# Designing a minibinder for a nuclear transport factor 2 family protein

The target is a nuclear transport factor 2 family protein from Alphaproteobacteria.

Target sequence: MMRVFIIALNVLFLASCSEAQAPRPDFNAAVKAHLAAINAKDLEAYAPTVTGRNDLMIIFPEGEVIETTDDVIGFHREWFQDENWRMDIETVKLMEGEDMSAALLKYDYRDTPEGEPRSSWLLLLFQLEGGEWRLIHDQNTRITQTTENE

Starting binder: GKILNFDEMQDLSKEEVEEKIRETFKDDPESRKFYLDMFNEAWEVVKKGPEGIEEEIKKIAEKHLKDTGLESWQKGLLKFRMLKLAMDLYERMR

In silico complex, binder last:
Amino acid sequence: MMRVFIIALNVLFLASCSEAQAPRPDFNAAVKAHLAAINAKDLEAYAPTVTGRNDLMIIFPEGEVIETTDDVIGFHREWFQDENWRMDIETVKLMEGEDMSAALLKYDYRDTPEGEPRSSWLLLLFQLEGGEWRLIHDQNTRITQTTENE
Amino acid sequence: GKILNFDEMQDLSKEEVEEKIRETFKDDPESRKFYLDMFNEAWEVVKKGPEGIEEEIKKIAEKHLKDTGLESWQKGLLKFRMLKLAMDLYERMR
Repeated sequence: MMRVFIIALNVLFLASCSEAQAPRPDFNAAVKAHLAAINAKDLEAYAPTVTGRNDLMIIFPEGEVIETTDDVIGFHREWFQDENWRMDIETVKLMEGEDMSAALLKYDYRDTPEGEPRSSWLLLLFQLEGGEWRLIHDQNTRITQTTENE
Repeated sequence: GKILNFDEMQDLSKEEVEEKIRETFKDDPESRKFYLDMFNEAWEVVKKGPEGIEEEIKKIAEKHLKDTGLESWQKGLLKFRMLKLAMDLYERMR
């Protein structure tokens, strides 16, 4: 009776441990969902792709900073109402880690469909939160092609 | 670097916001006038009360930003920050 009880308890522990693992979310799909929400100017699609911890940061191409998730969403709410801008984004490199992953992208930004493009690097950092990749950092670096600044 | 960061003005009174703008642009009268005019128009809307306040603030910001030469994402950022400041002033005034 004691030996049977000990064996059953060990089996119960092993079964419990193996069933606790959630499948790993697809990082490439998370990046694509985030970029698609921006391209569609869809705030409802955008909001679930970013961290809910209220510590999201954006550094803009000219060096301005927004620090909280609430303020980032507020900015996107206003920016998405402008139907004229276009953003053409190319994925350059995906760097998947265990709990944190990065995407390096390059984009051309136009204020209107016919406007002059301005190019930037975009570095996105994602962290696993509750089985989902959530954006925690958005870094923009303006790409310049001129030597005029001597 | 050319955009006033309204986030640093969050908790300031109306008069403190005006003084901060004047000090920030003490040697740049064109920028000083631009930000004071935009803020003071928004303040008049805040004083009127809640109906349509956000839409009126957006219109004021759009009017002042349209001919500035800023990129459209910069205009969106300033619009959001002006809205945030105006709503904060309104809530604290009630």

Every structure and binding outcome here is computed, and none is measured.

## Glu62Lys

Each mutant is made from and compared with the template, the best binder so far. Binder Glu62, in helix 3, has no steady target contact. Which way does affinity move with lysine?

Prediction: Upward, and this mutant becomes the template. Lys62 makes no steady contact either, so contacts do not explain the gain. The charge reversal may suit the acidic target site from a distance.

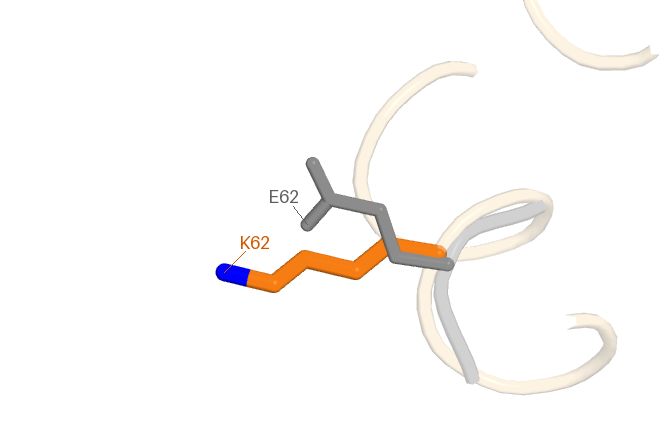
Glu62Lys, with the old side chain gray and the new one orange; target residues, blue in the close-ups, are too distant to appear here. Throughout, dashed lines are the polar contacts of just the one model drawn; the text follows the consensus of the predictions, so the two can differ.

## Lys58Arg

Lys58, in the binder's helix 3, forms a salt bridge with target Glu78. Does arginine make the binder stick better?

Prediction: No, binding stays roughly level, and the template stands. Arg58 keeps the bridge and adds some packing, suggesting that either positive side chain serves.

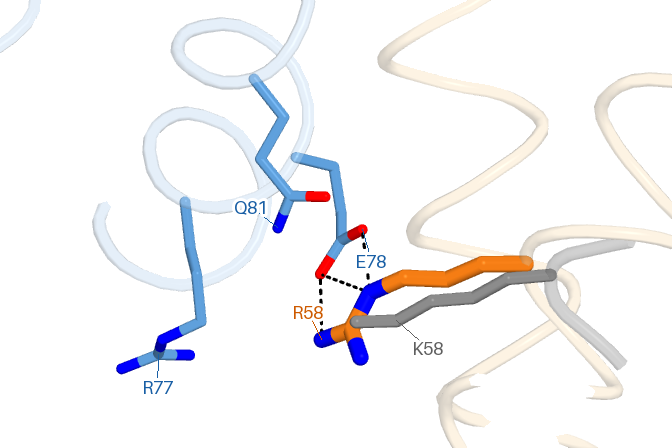
Lys58Arg beside target Arg77, Glu78 and Gln81.

## Ile3Lys, Ser72Trp, Gly76Trp, Phe80Glu

Binder loop residue Ile3 rests on target Glu64. In helix 4, Ser72 hydrogen-bonds to target Tyr109 and Asp111, Gly76 grazes target Phe75 and Glu78, and Phe80 covers target Ile66, Asp71, Gly74, Phe75 and Glu78. Do these substitutions improve, impair or maintain binding?

Prediction: They likely impair it severely. The tryptophans find contacts, but the binder shifts, Ser72's bonds vanish, and Glu80 lies near the target's like-charged Glu78. Bulk and repulsion may both contribute.

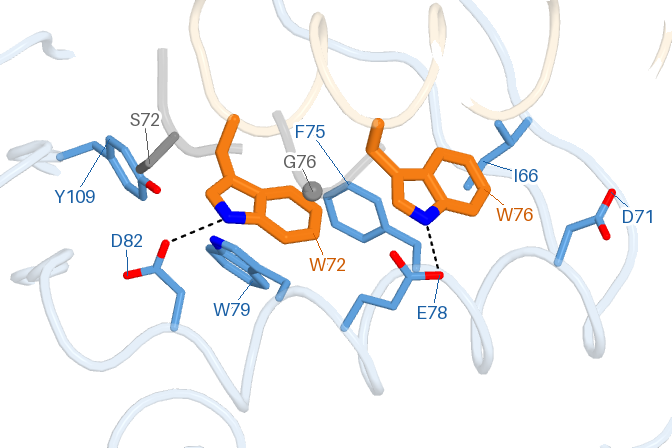
Ser72Trp and Gly76Trp with target Phe75, Glu78, Trp79 and Asp82.

## Glu71Asn, Leu77Gln, Phe80Met

Binder loop residue Glu71 forms salt bridges with target Arg118 and Arg142. Leu77 sits against target Phe60, Glu64 and Phe75, and Phe80 covers the patch around target Gly74. Is this mutant tighter or looser?

Prediction: Looser. Asn71 trades both bridges for a hydrogen bond to target Glu62, Gln77 brings a polar group against aromatic rings, and Met80 misses target Glu78. Any of these could be responsible.

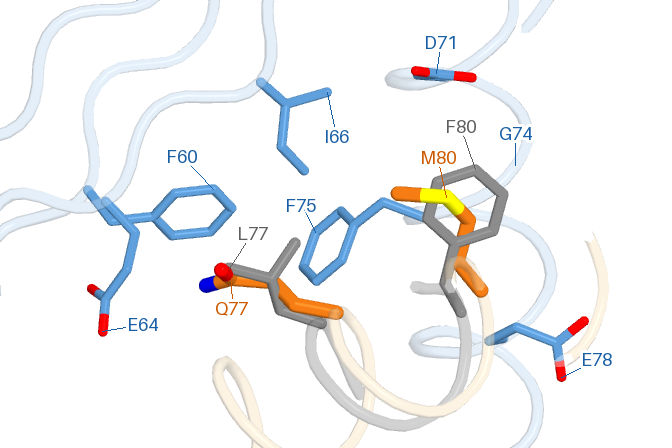
Phe80Met and Leu77Gln with target Phe60, Glu64, Gly74 and Phe75.

## Gly76Ala

Binder Gly76 lightly brushes target Phe75 and Glu78. Where does affinity go when a methyl group is added?

Prediction: Sharply downward, with no reliable bound arrangement. The helix probably lies too close to target Phe75 to admit a side chain, which also fits the shift seen with tryptophan.

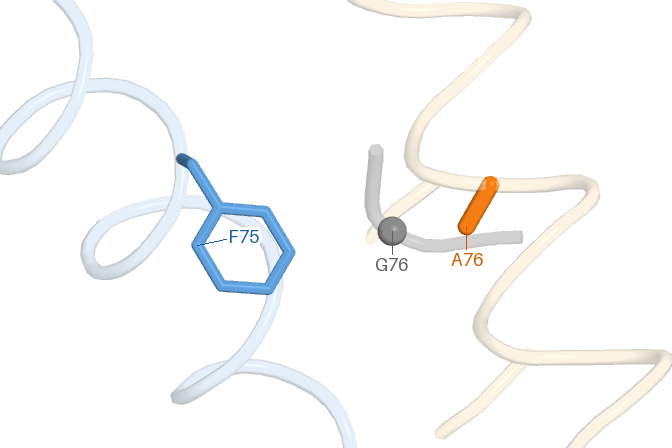
Gly76Ala overlaid on the template's pose, beside target Phe75.

## Lys84His

Lys84, in the binder's helix 4, leans on target Asp71 and forms a salt bridge with it. Does histidine help?

Prediction: No, binding worsens. His84 hardly reaches the aspartate. Shorter and mostly uncharged, it is probably a poor replacement for lysine in this pair.

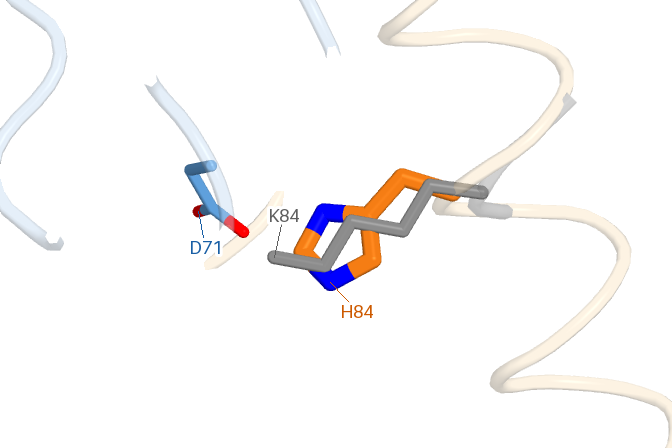
Lys84His beside target Asp71.

## Gly1Met, Ile3Gln, Lys58Arg

Binder Gly1 has no steady target contact, Ile3 touches target Glu64, and Lys58 pairs with target Glu78. Is binding improved, impaired or maintained?

Prediction: Likely improved, and all three substitutions enter the template. Met1 stays free, Gln3 still touches target Glu64, and Arg58 keeps its bridge. Arginine alone changed little, so the N-terminal substitutions may matter, though the contacts offer no clear explanation.

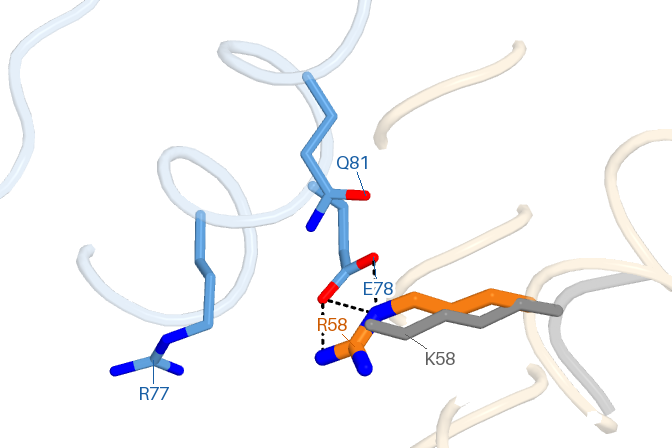
Lys58Arg with target Arg77, Glu78 and Gln81.

## Gly76Ala

In the updated template, binder Gly76 still skims target Phe75 and Glu78. Does alanine give a tighter or looser binder here?

Prediction: Much looser, again without a dependable docking. The changes elsewhere apparently create no room at this position.

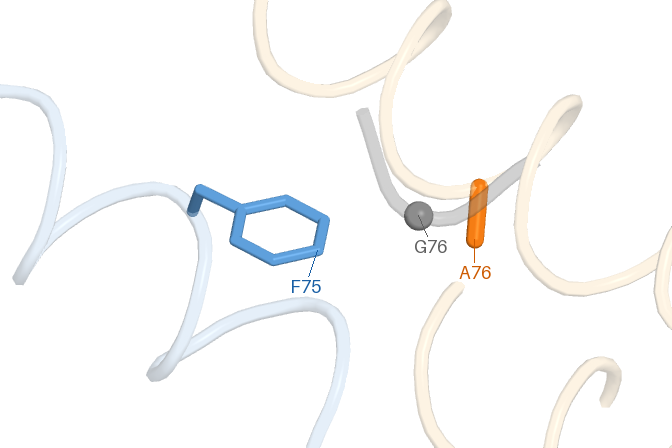
Gly76Ala superimposed on the template's pose, next to target Phe75.

## Ser31Thr, Gly76Ala, Leu78Val

Binder Ser31, in helix 2, and Leu78, in helix 4, lack steady target contacts, while Gly76 faces target Phe75. Which direction does affinity take?

Prediction: Steeply downward, with no convincing complex. Ala76 does this alone, so the result says little about the other two substitutions.

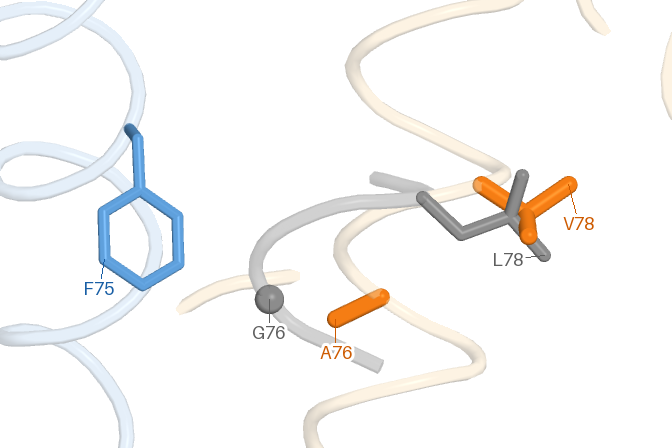
Gly76Ala and Leu78Val overlaid on the template's pose, with target Phe75.

## Gln3Leu, Arg58Gln, Glu71Gln, Phe80His

Binder Gln3 touches target Glu64, Arg58 and Glu71 make salt bridges, and Phe80 lies over target Gly74 and Phe75. Does this mutant hold on better?

Prediction: No, binding is about unchanged, and the template stays. Leu3 keeps its contact. Gln58 hydrogen-bonds to target Glu78, Gln71 to target Glu62 and Arg118, and His80 to target Asp71 while keeping a ring on the patch. These bonds may offset the lost bridges.

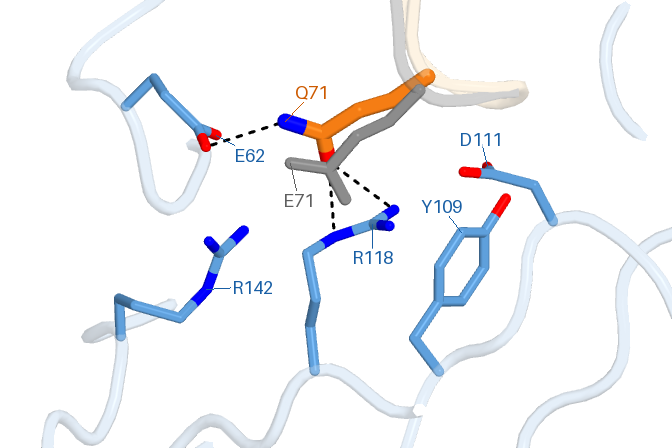
Glu71Gln among target Glu62, Asp111, Arg118 and Arg142.

## Ser72Ile, Leu77Tyr, Lys79Ala, Phe80Thr

Binder Ser72 bonds to target Tyr109 and Asp111, Leu77 and Phe80 meet target Phe75, and Lys79 pairs with target Glu78. What happens to binding?

Prediction: It is likely badly impaired, and no trustworthy pose emerges. A hydroxyl, a charge and the Phe80 ring disappear while position 77 grows, so the cause cannot be isolated.

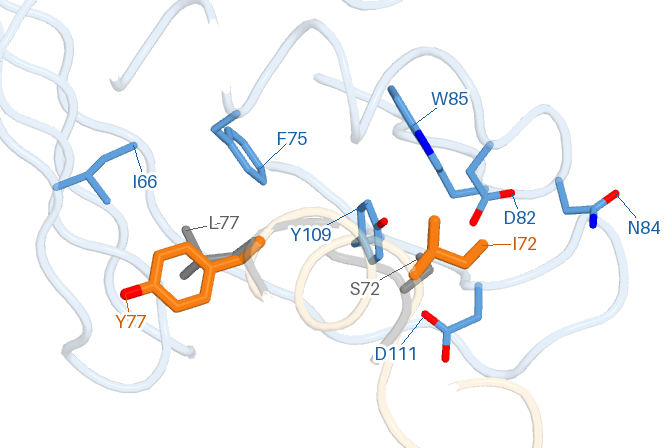
Ser72Ile and Leu77Tyr placed on the template's pose, near target Phe75, Tyr109 and Asp111.

## Ile53Met, Trp73Tyr, Leu78Val, Met87Lys

Binder Trp73, in helix 4, nestles among target Phe60, Pro61, Glu62, Glu64, Trp79 and Tyr109. Ile53, Leu78 and Met87 have no steady target contact. Is the mutant tighter or looser?

Prediction: Tighter, and all four substitutions carry forward. Tyr73 retains most of the packing and adds hydrogen bonds to target Glu64 and the backbone of target Glu62. Binder Gln74 also bonds to target Glu64, and Leu83 reaches target Glu78, although Lys79 loses its bridge. Tyrosine plausibly suits this aromatic pocket with a polar rim, but its share of the gain is unknown.

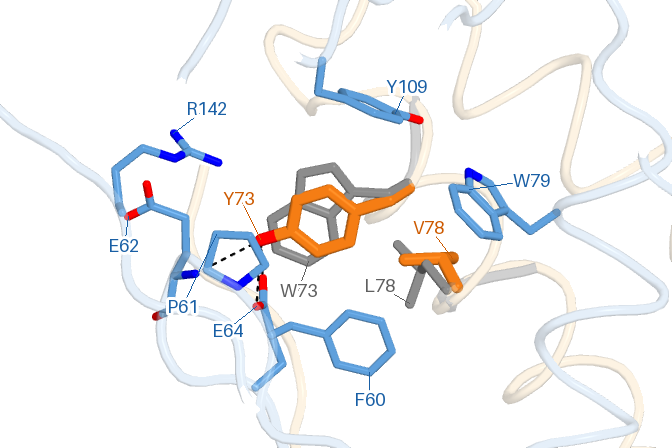
Trp73Tyr and Leu78Val with target Phe60, Glu62, Glu64, Trp79 and Tyr109.

## Phe80Tyr

Binder Phe80 spans target Asp71, Gly74, Phe75 and Glu78. Which way does a hydroxyl move affinity?

Prediction: Hardly at all, so phenylalanine stays. Tyr80 keeps the packing and hydrogen-bonds to target Asp71, but binder Lys84 stops packing there, perhaps cancelling the benefit.

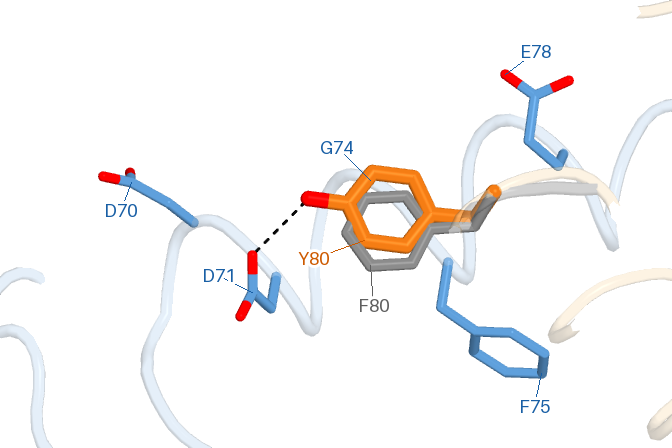
Phe80Tyr with target Asp71, Gly74, Phe75 and Glu78.

## Leu77Ile

Binder Leu77 fits against target Phe60, Glu64 and Phe75. Does isoleucine grip better?

Prediction: No, binding stays about where it was, and leucine remains. Ile77 keeps these contacts and reaches target Ile66, suggesting that the patch accepts either hydrophobic shape.

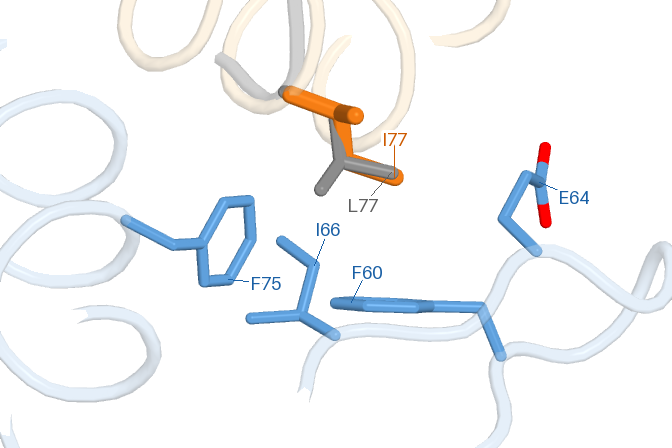
Leu77Ile among target Phe60, Glu64, Ile66 and Phe75.

## Tyr73Arg, Leu77Phe, Phe80Tyr, Arg81Lys

Binder Tyr73 fills the aromatic pocket, Leu77 and Phe80 flank target Phe75, and Arg81 hydrogen-bonds to the backbone of target Val65. Is binding improved, impaired or maintained?

Prediction: Likely maintained, leaving the template unchanged. Arg73 packs in the pocket and bonds to target Tyr107, but approaches the target's positive Arg142. Phe77 reaches target Ile66, Tyr80 bonds to target Asp71, and Lys81 loses the backbone bond. Gains and losses may balance.

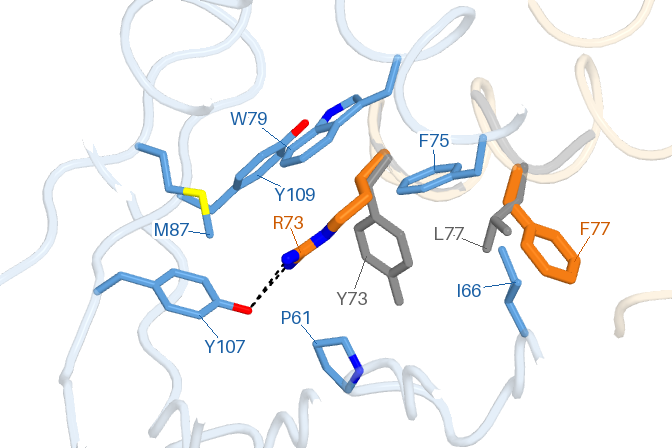
Tyr73Arg and Leu77Phe with target Phe75, Trp79, Tyr107 and Tyr109.

## Arg58Lys, Glu71Asp, Lys79His, Phe80Asp

Binder Arg58, Lys79 and Phe80 all meet target Glu78, while Glu71 bridges to target Arg118 and Arg142. Is this combination tighter or looser?

Prediction: Far looser, with no credible bound pose. Asp80 is a suspect, since it would put negative charge between target Asp71 and Glu78, but the other substitutions may contribute.

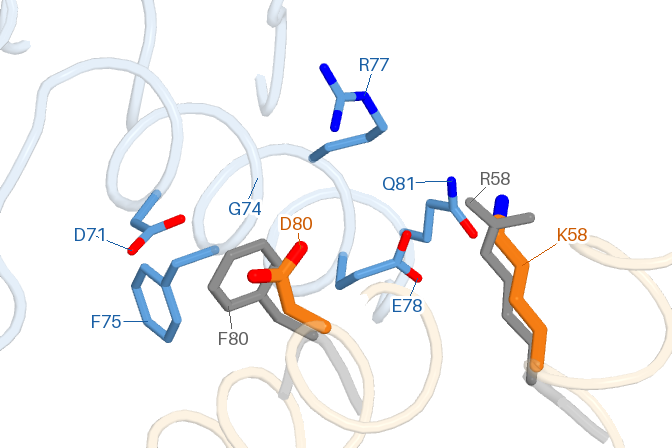
Phe80Asp and Arg58Lys set on the template's pose, near target Asp71, Phe75 and Glu78.

## Leu77Ser, Phe80Leu, Leu83Met

Binder Leu77 touches target Phe60, Glu64 and Phe75, while Phe80 and Leu83 both reach target Glu78. Where does affinity move?

Prediction: Downward. Ser77 bonds to target Glu64 but leaves target Phe60, and Leu80 misses target Glu78, which Met83 still touches. Tyr73 also loses its bonds to target Glu62 and Glu64. Thinner hydrophobic packing is a plausible cause.

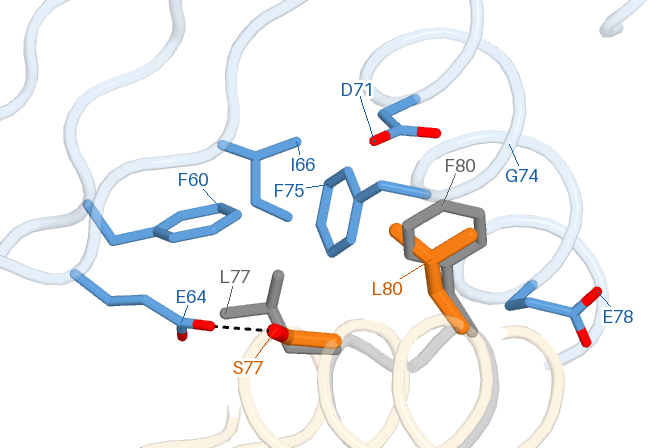
Phe80Leu and Leu77Ser with target Phe60, Glu64, Phe75 and Glu78.

## Arg32Gln, Glu71Ala, Phe80Val

Binder Arg32, in helix 2, has no steady target contact. Glu71 pairs with two target arginines, and Phe80 covers the patch around target Gly74. Does the binder stick better?

Prediction: No, it binds less well. Gln32 remains free, Ala71 forms no bridges, and Val80 reaches only target Gly74 and Phe75. Binder Ser72 also loses its side-chain bond to target Asp111. These losses probably act together.

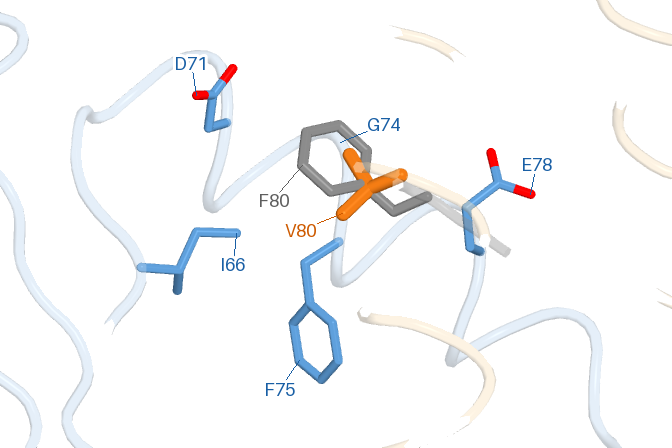
Phe80Val with target Asp71, Gly74, Phe75 and Glu78.

## What the predictions favor

The best design carries Gly1Met, Ile3Gln, Ile53Met, Lys58Arg, Glu62Lys, Trp73Tyr, Leu78Val and Met87Lys. It is predicted to bind far better than the starting binder, with a confidently modelled interface.

Final binder: MKQLNFDEMQDLSKEEVEEKIRETFKDDPESRKFYLDMFNEAWEVVKKGPEGMEEEIRKIAKKHLKDTGLESYQKGLVKFRMLKLAKDLYERMR

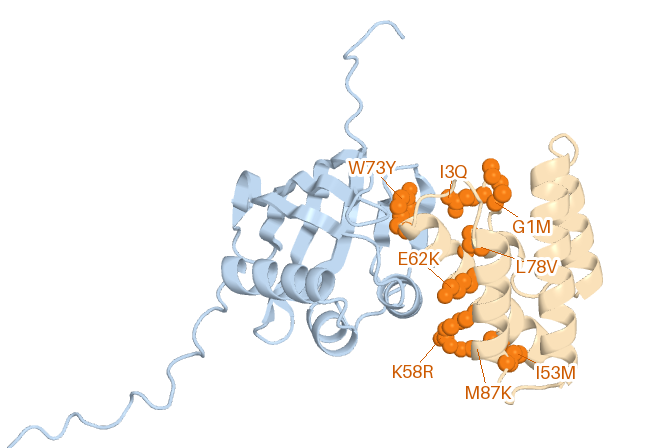
The final complex, with the target pale blue, the binder pale orange and the substituted side chains as orange spheres.

The binder's helix 4 carries most of the interface. The predictions favor glycine at 76, facing target Phe75, and a small hydrogen-bonding serine at 72. Position 73 suits a large side chain that both packs and hydrogen-bonds, with tyrosine in the best design. Position 77 suits a hydrophobic residue such as leucine or isoleucine, and 80 an aromatic ring.

Around this core, the models favor Lys84 against target Asp71, arginine or lysine at 58 against target Glu78, and Glu71 against the target's arginines, although one mutant tolerates glutamine at both 58 and 71.

The clearest things to avoid are a side chain at 76 and histidine at 84. Bulk at 72, small or strongly polar residues at 77, and acidic or other nonaromatic residues at 80 also accompany weaker predicted binding, though only in combination with other substitutions.